The target was the DRBM domain of human double-stranded RNA-binding protein Staufen homolog 2.

Target sequence: SEISLVFEIALKRNMPVSFEVIKESGPPHMKSFVTRVSVGEFSAEGEGNSKKLSKKRAATTVLQELKK

Starting nanobody, numbered sequentially along the chain: QLQLQESGPGLVKPSETLSLTCTVSGGPTNPWLIIYGWIRQPPGKGLEWIGHIDSIGRTSYNPSLENRVTISVDTSKNQFSLKLSSVTAADTAVYYCARMDVIETPDKLTAIYYRGQGTLVTVSS

The two are predicted to dock like this:
């Protein structure tokens, strides 16, 4: 998965890494979550209708930055 | 407290297979993901990533070594292993096993890193 790949890259490069849900909004049946991922000096955010999806999207975005 | 200990022969002949085992003792009981890795430091040089395997079984190897490297896990023995085939003097290094535990809480995923003390492997006739 994208999330596990972020951790694998962090191990390879000896970088600090974390994901954190930083925002939860919307009515109970239409929740929106924003997750921030930090890997070394890189960071990205992702939004989704579940915490899992927001983490996945944050991971996808930061992976593009880590590959550059 | 989780501890990692490398074991294996300190001297390996050229063309043979370098084989190391890392034994895991203690440690947390329920990580969301475990990543097991091997790194090395040749004399006078920086650290070189060899590869890793995660608790799902996904492997990733340094491209310069990938046709010679196998990393495996034996969870029943709390061990993971490195095999590096067809060694030469260039493979002389201090070898370290490493582990990352990914910890999940409701709103966070974070990592805890562990590394062994290292073991010197010399490739020599």
């Amino acid at each position: 998965s994208e999330i596990s790949l972020v951790f694998e890259i962090a191990l390879k490069r000896n970088m600090p890494v974390s994901f954190e849900v930083i925002k939860e909004s919307g009515p109970p049946h239409m929740k929106s979550f924003v997750t921030r991922v930090s890997v070394g000096e890189f960071s990205a955010e992702g939004e989704g209708n579940s915490k899992k999806l927001s983490k996945k999207r944050a991971a996808t975005t930061v992976l593009q930055e880590l590959k550059k | 407290q989780l501890q990692l200990q490398e074991s294996g022969p300190g001297l390996v002949k050229p063309s043979e297979t370098l084989s190391l085992t890392c034994t895991v003792s203690g440690g947390p009981t329920n990580p969301w993901l475990i990543i097991y890795g091997w790194i090395r430091q040749p004399p006078g040089k920086g650290l070189e990533w060899i590869g890793h395997i995660d608790s799902i079984g996904r492997t990733s190897y340094n491209p310069s070594l990938e046709n010679r490297v196998t990393i495996s896990v034996d969870t029943s023995k709390n061990q993971f292993s490195l095999k590096l085939s067809s060694v030469t003097a260039a493979d002389t290094a201090v070898y370290y096993c490493a582990r990352m535990d990914v910890i999940e809480t409701p709103d966070k995923l974070t990592a805890i890193y562990y590394r062994g003390q290292g073991t010197l492997v010399t490739v020599s006739s």

All structures and binding changes described here were computed, not measured.

Carrying I to T at position 35, in CDR1, the binder was predicted to attach far less firmly. I35 had packed against the target's F7, E8 and L11, whereas threonine reached only L11. The smaller, more polar side chain probably covered this largely hydrophobic helix face poorly. The starting design remained the parent.

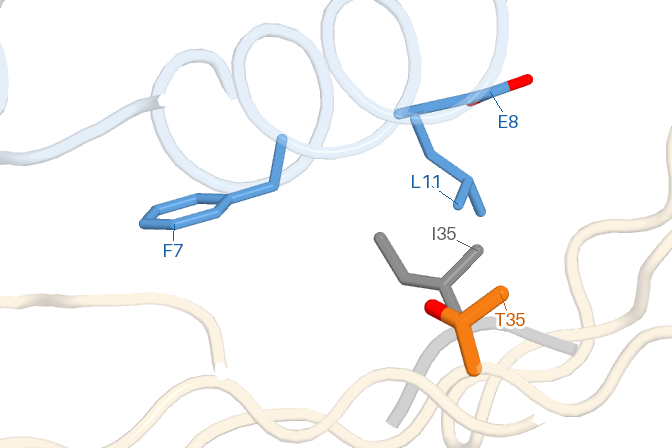
I to T at position 35, with the old side chain gray, the new one orange and target F7, E8 and L11 blue. Here and below, any dashes link polar atoms that lie close in one sampled model; the text goes by what most predictions agree on, which may be fewer bonds.

The candidate with I to M at position 35 and D to V at position 107, in CDR3, was dropped for weaker predicted binding. Methionine retained isoleucine's three partners. V107 kept a backbone hydrogen bond with target V21 but lost the packing there and a salt bridge to target K51. Either substitution could have been responsible.

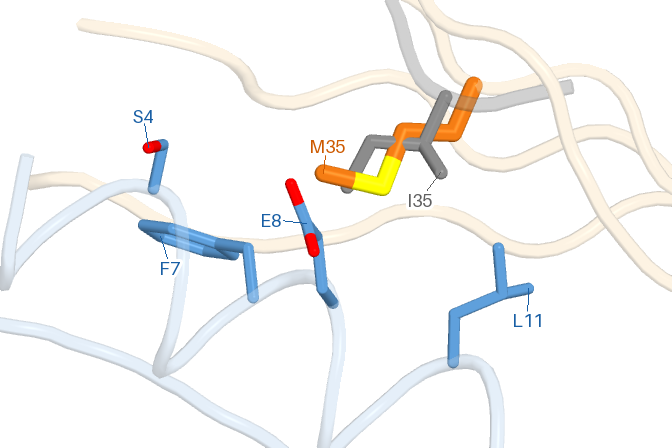
I to M at position 35, beside target S4, F7, E8 and L11.

With H to S at position 52, in CDR2, modelled affinity came out slightly ahead of the parent's. Histidine had packed against target E8 and hydrogen-bonded to it, while serine made no lasting contact, so the contacts did not explain the gain. This candidate became the parent.

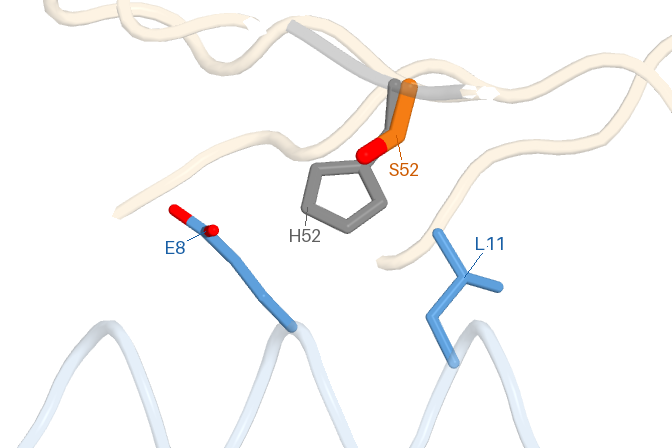
H to S at position 52, near target E8 and L11.

Given R to K at position 58 and T to I at position 110, the binder was expected to hold about as firmly as before. In CDR2, lysine formed a salt bridge with target E8, which arginine had only grazed in the parent. Position 110, in CDR3, stayed peripheral. The added charge pair brought no evident benefit, and neither substitution was kept.

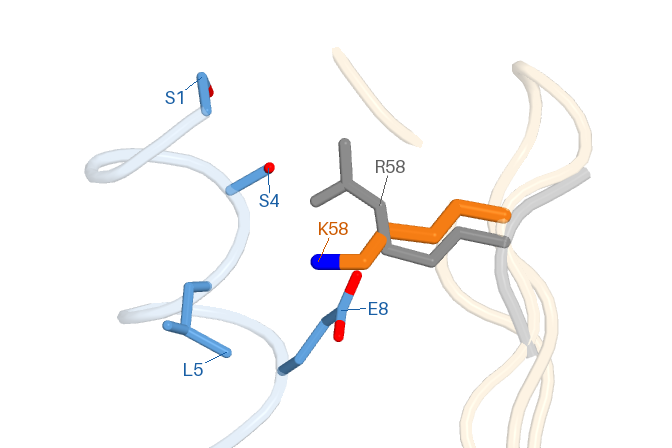
R to K at position 58, with target S1, S4, L5 and E8.

The candidate combining L to Q at position 33 with K to Y at position 108 was discarded, its computed binding far weaker. In CDR1, glutamine lost leucine's packing against target S4, and neighboring W32 left target I3. In CDR3, tyrosine stayed against target E20 and added a hydrogen bond. A loosened CDR1 was a plausible cause, though neither substitution was tested alone.

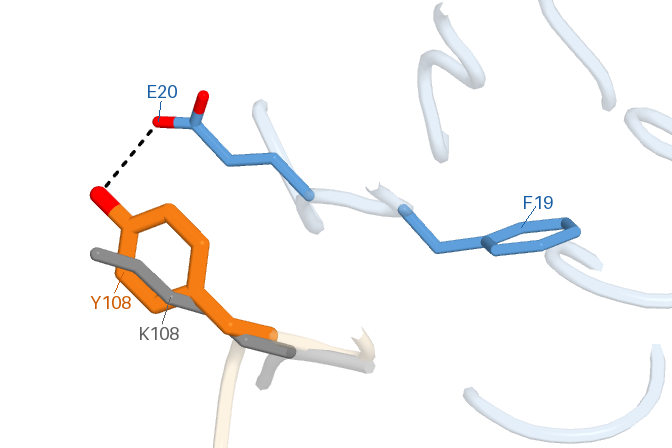
K to Y at position 108, beside target F19 and E20.

For V to W at position 102, in CDR3, predicted affinity fell far behind the parent's. Valine had rested against target F7, and with tryptophan the binder could not be placed reliably. The large indole ring probably lacked room.

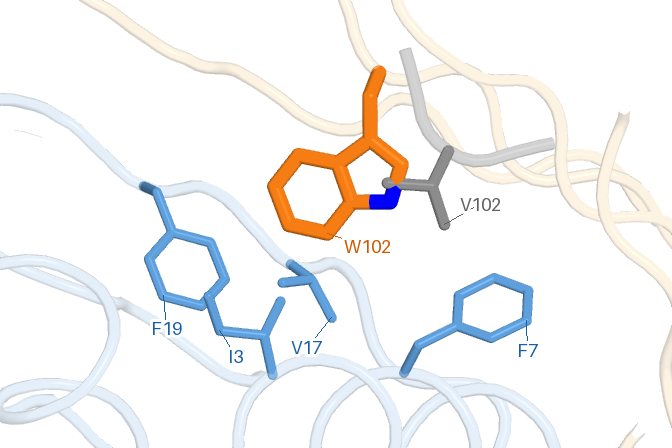
V to W at position 102, with target I3, F7, V17 and F19.

Carrying D to N at position 107 and K to S at position 108, the binder was predicted to attach slightly more firmly. Asparagine preserved the contacts with target V21 and replaced the salt bridge to target K51 with a hydrogen bond, while the backbone of binder P106 also bonded to K51. Serine largely withdrew from target E20. Neither substitution could be credited alone, and both entered the new parent.

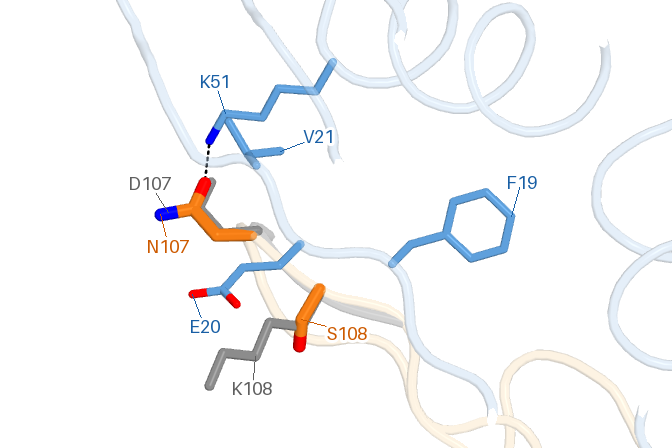
D to N at position 107 and K to S at position 108, with target F19, E20, V21 and K51.

The candidate with V to L at position 102 and A to L at position 111 was rejected for much weaker modelled binding. Both original CDR3 residues had lain against target F7, and enlarging them left no dependable bound arrangement. Since both stayed hydrophobic, crowding seemed the likely cause.

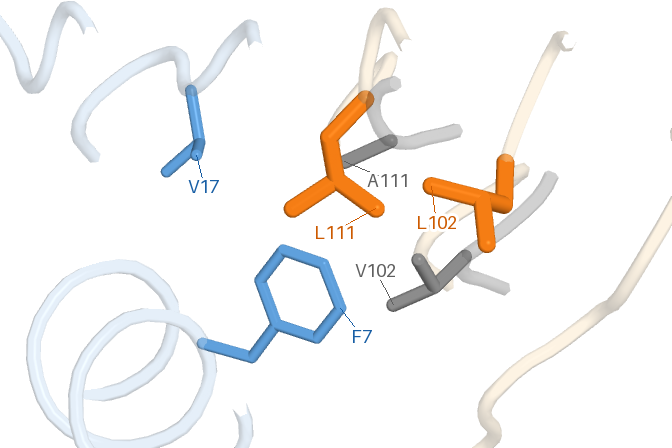
V to L at position 102 and A to L at position 111, near target F7 and V17.

With L to T at position 109, in CDR3, computed affinity came out far behind. Threonine still touched target F7 and F19, kept the backbone hydrogen bond with F19 and even gained a bond to target K55. Presumably that polar contact could not replace leucine's larger nonpolar surface against two aromatic rings.

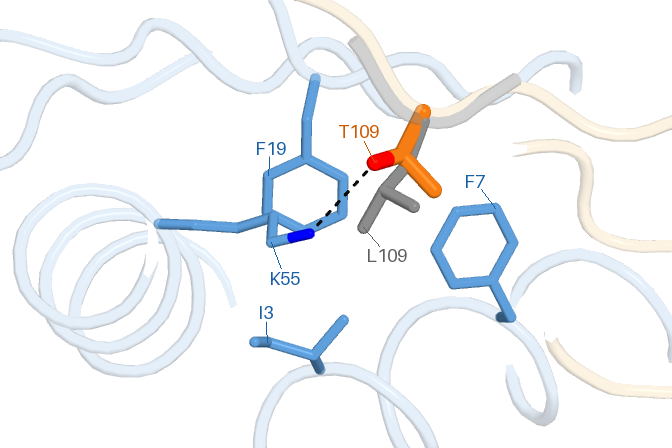
L to T at position 109, among target I3, F7, F19 and K55.

Bearing N to W at position 107, the binder was expected to attach with about equal firmness, and the parent stood. Tryptophan lost the hydrogen bond to target K51 but kept the backbone bond and packing with target V21, suggesting that the side-chain bond was dispensable.

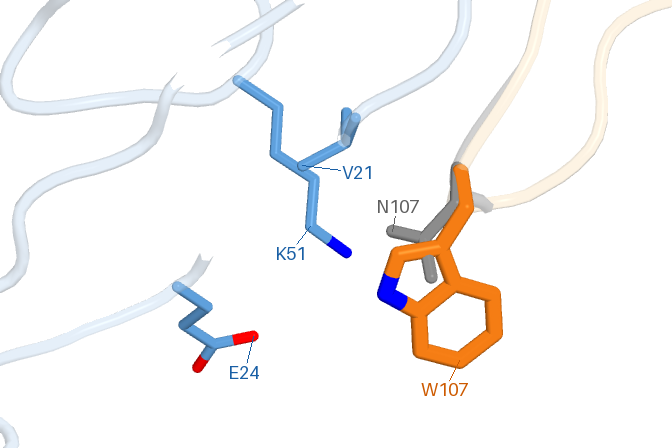
N to W at position 107, with target V21, E24 and K51.

The candidate with Y to T at position 113, in CDR3, showed no real gain or loss in predicted binding and was not kept. Tyrosine had leaned on target L11 and hydrogen-bonded to the backbone of target M15, whereas threonine had no persistent partner. Either those contacts contributed little, or new packing between binder D54 and target E8 compensated.

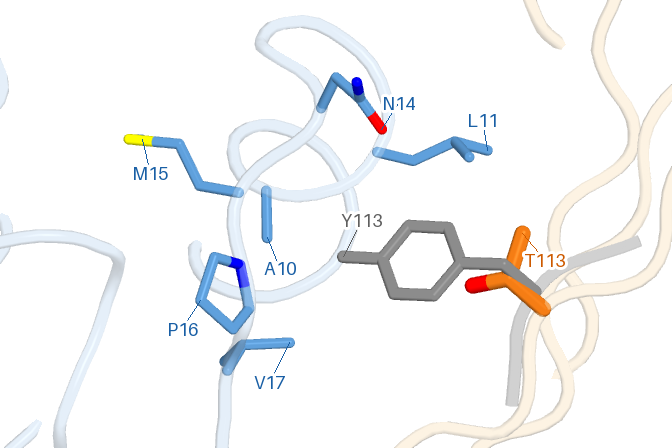
Y to T at position 113, near target L11, N14 and M15.

For A to L at position 111 alone, modelled affinity trailed far behind the parent's. Alanine had fitted against target F7, but leucine again left the binder's placement uncertain. This substitution was thus damaging even with V102 intact, probably because the space suited only a small side chain.

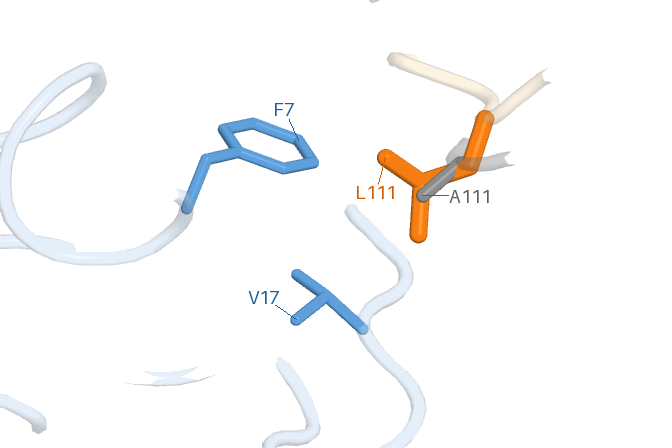
A to L at position 111, beside target F7 and V17.

With W to V at position 32 and G to S at position 37, both in CDR1, the binder was predicted to hold about as firmly as the parent, which stayed. Valine gave up tryptophan's contact with target I3, while serine settled against target L11, which glycine had scarcely reached. The effects might have cancelled, or both might have been small.

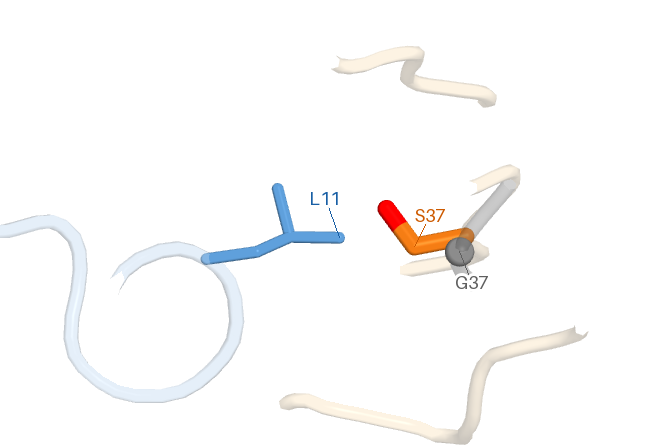
G to S at position 37, next to target L11.

The candidate with only W to V at position 32 neither gained nor lost appreciably in computed binding, and was set aside. The contact with target I3 vanished again, now without S37 to compensate, suggesting that it mattered little. In both V32 candidates, however, binder E104 gained a salt bridge to target K55, which could have masked a loss.

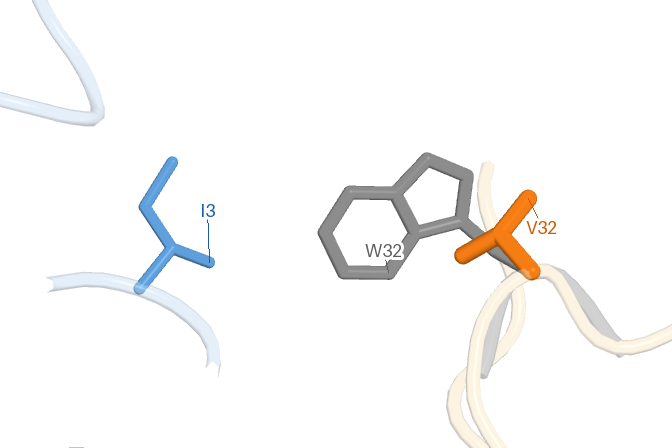
W to V at position 32, next to target I3.

With D to S at position 54, in CDR2, predicted affinity came out ahead, and this candidate became the parent. Aspartate had only brushed target S4, and serine only brushed target E8, so direct contacts explained little. D54 had lain near the likewise negative E8 in the starting design, making relief of charge repulsion a reasonable inference.

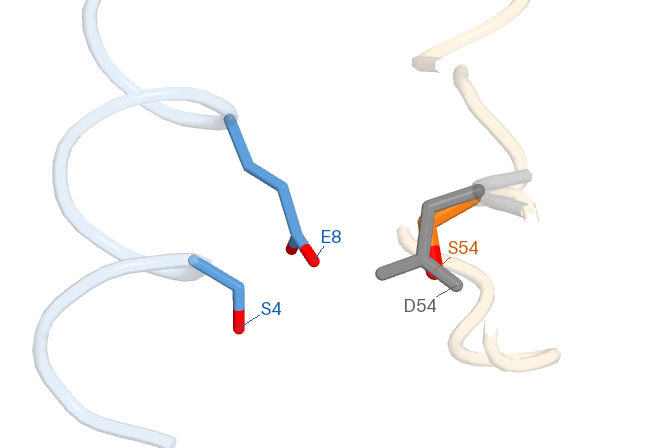
D to S at position 54, with target S4 and E8.

Carrying L to I at position 33 and Y to K at position 113, the binder was expected to attach less firmly. Isoleucine maintained the packing against target S4. Lysine traded tyrosine's contacts with target L11 and M15 for a hydrogen bond to target N14, and binder P106 lost its bond to target K51. Since threonine had been tolerated at 113, losing tyrosine seemed an insufficient explanation, and either new side chain might have fitted poorly.

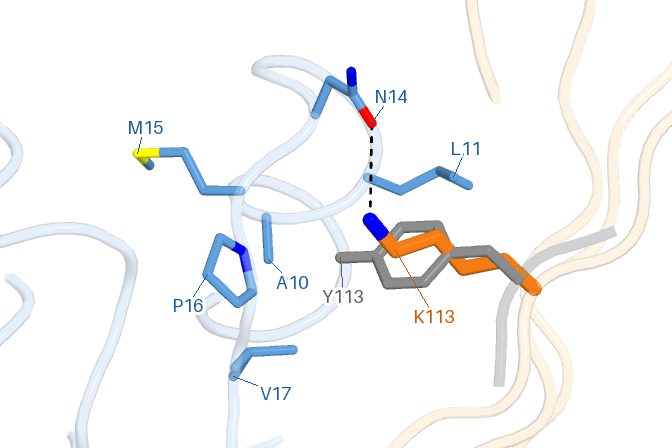
Y to K at position 113, near target L11, N14 and M15.

The candidate pairing M to V at position 100 with V to N at position 102 was dropped for far weaker predicted binding. In CDR3, M100 had spanned target F7, A10 and L11, with V102 also against F7. Afterwards no trustworthy complex emerged. Shortening one side chain and making the other polar probably spoiled this hydrophobic cover, in unknown proportions.

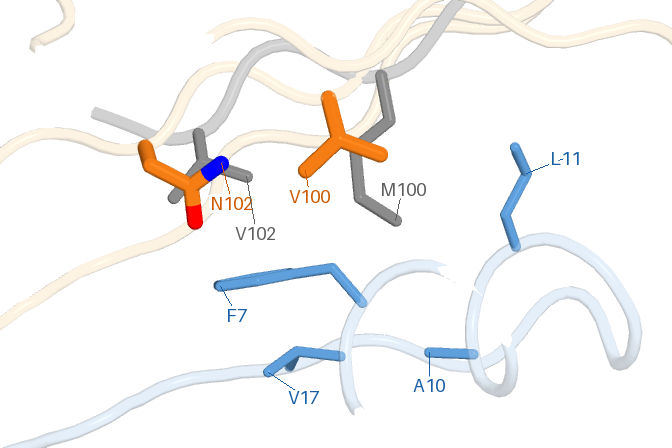
M to V at position 100 and V to N at position 102, with target F7, A10, L11 and V17.

For N to F at position 107, modelled affinity came out about even, and the parent was retained. Phenylalanine kept the contacts with target V21 and lay against target K51 instead of hydrogen-bonding to it. As with tryptophan, the position seemed tolerant of very different side chains.

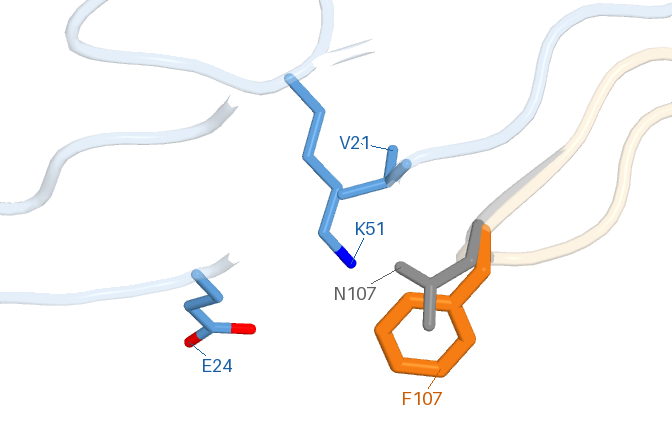
N to F at position 107, with target V21, E24 and K51.

The best design of the series carried H to S at position 52, D to S at position 54, D to N at position 107 and K to S at position 108. It was predicted to bind far better than the starting design, with a confidently modelled interface.

Its sequence: QLQLQESGPGLVKPSETLSLTCTVSGGPTNPWLIIYGWIRQPPGKGLEWIGSISSIGRTSYNPSLENRVTISVDTSKNQFSLKLSSVTAADTAVYYCARMDVIETPNSLTAIYYRGQGTLVTVSS

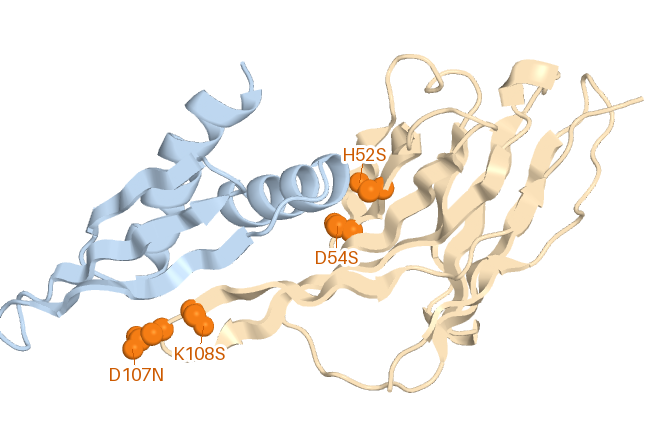
The whole final complex, with the target pale blue, the binder pale orange and side chains differing from the start as orange spheres.

Overall, the predictions favored a closely fitted hydrophobic surface over target F7, L11 and F19. On the binder, that meant isoleucine at 35, leucine at 109, compact valine at 102 and small alanine at 111, probably supported by methionine at 100, which was never changed alone. Backbone hydrogen bonds from binder positions 107 and 109 paired CDR3 with the target strand at V21 and F19, and asparagine, tryptophan and phenylalanine served about equally at 107. Near target E8, the predictions preferred small, neutral serines at binder positions 52 and 54, while the aromatic rings at 32 and 113 could each be spared. The changes to avoid were added bulk at 102 or 111, a smaller polar residue at 35 or 109 and, probably, a negative charge at 54.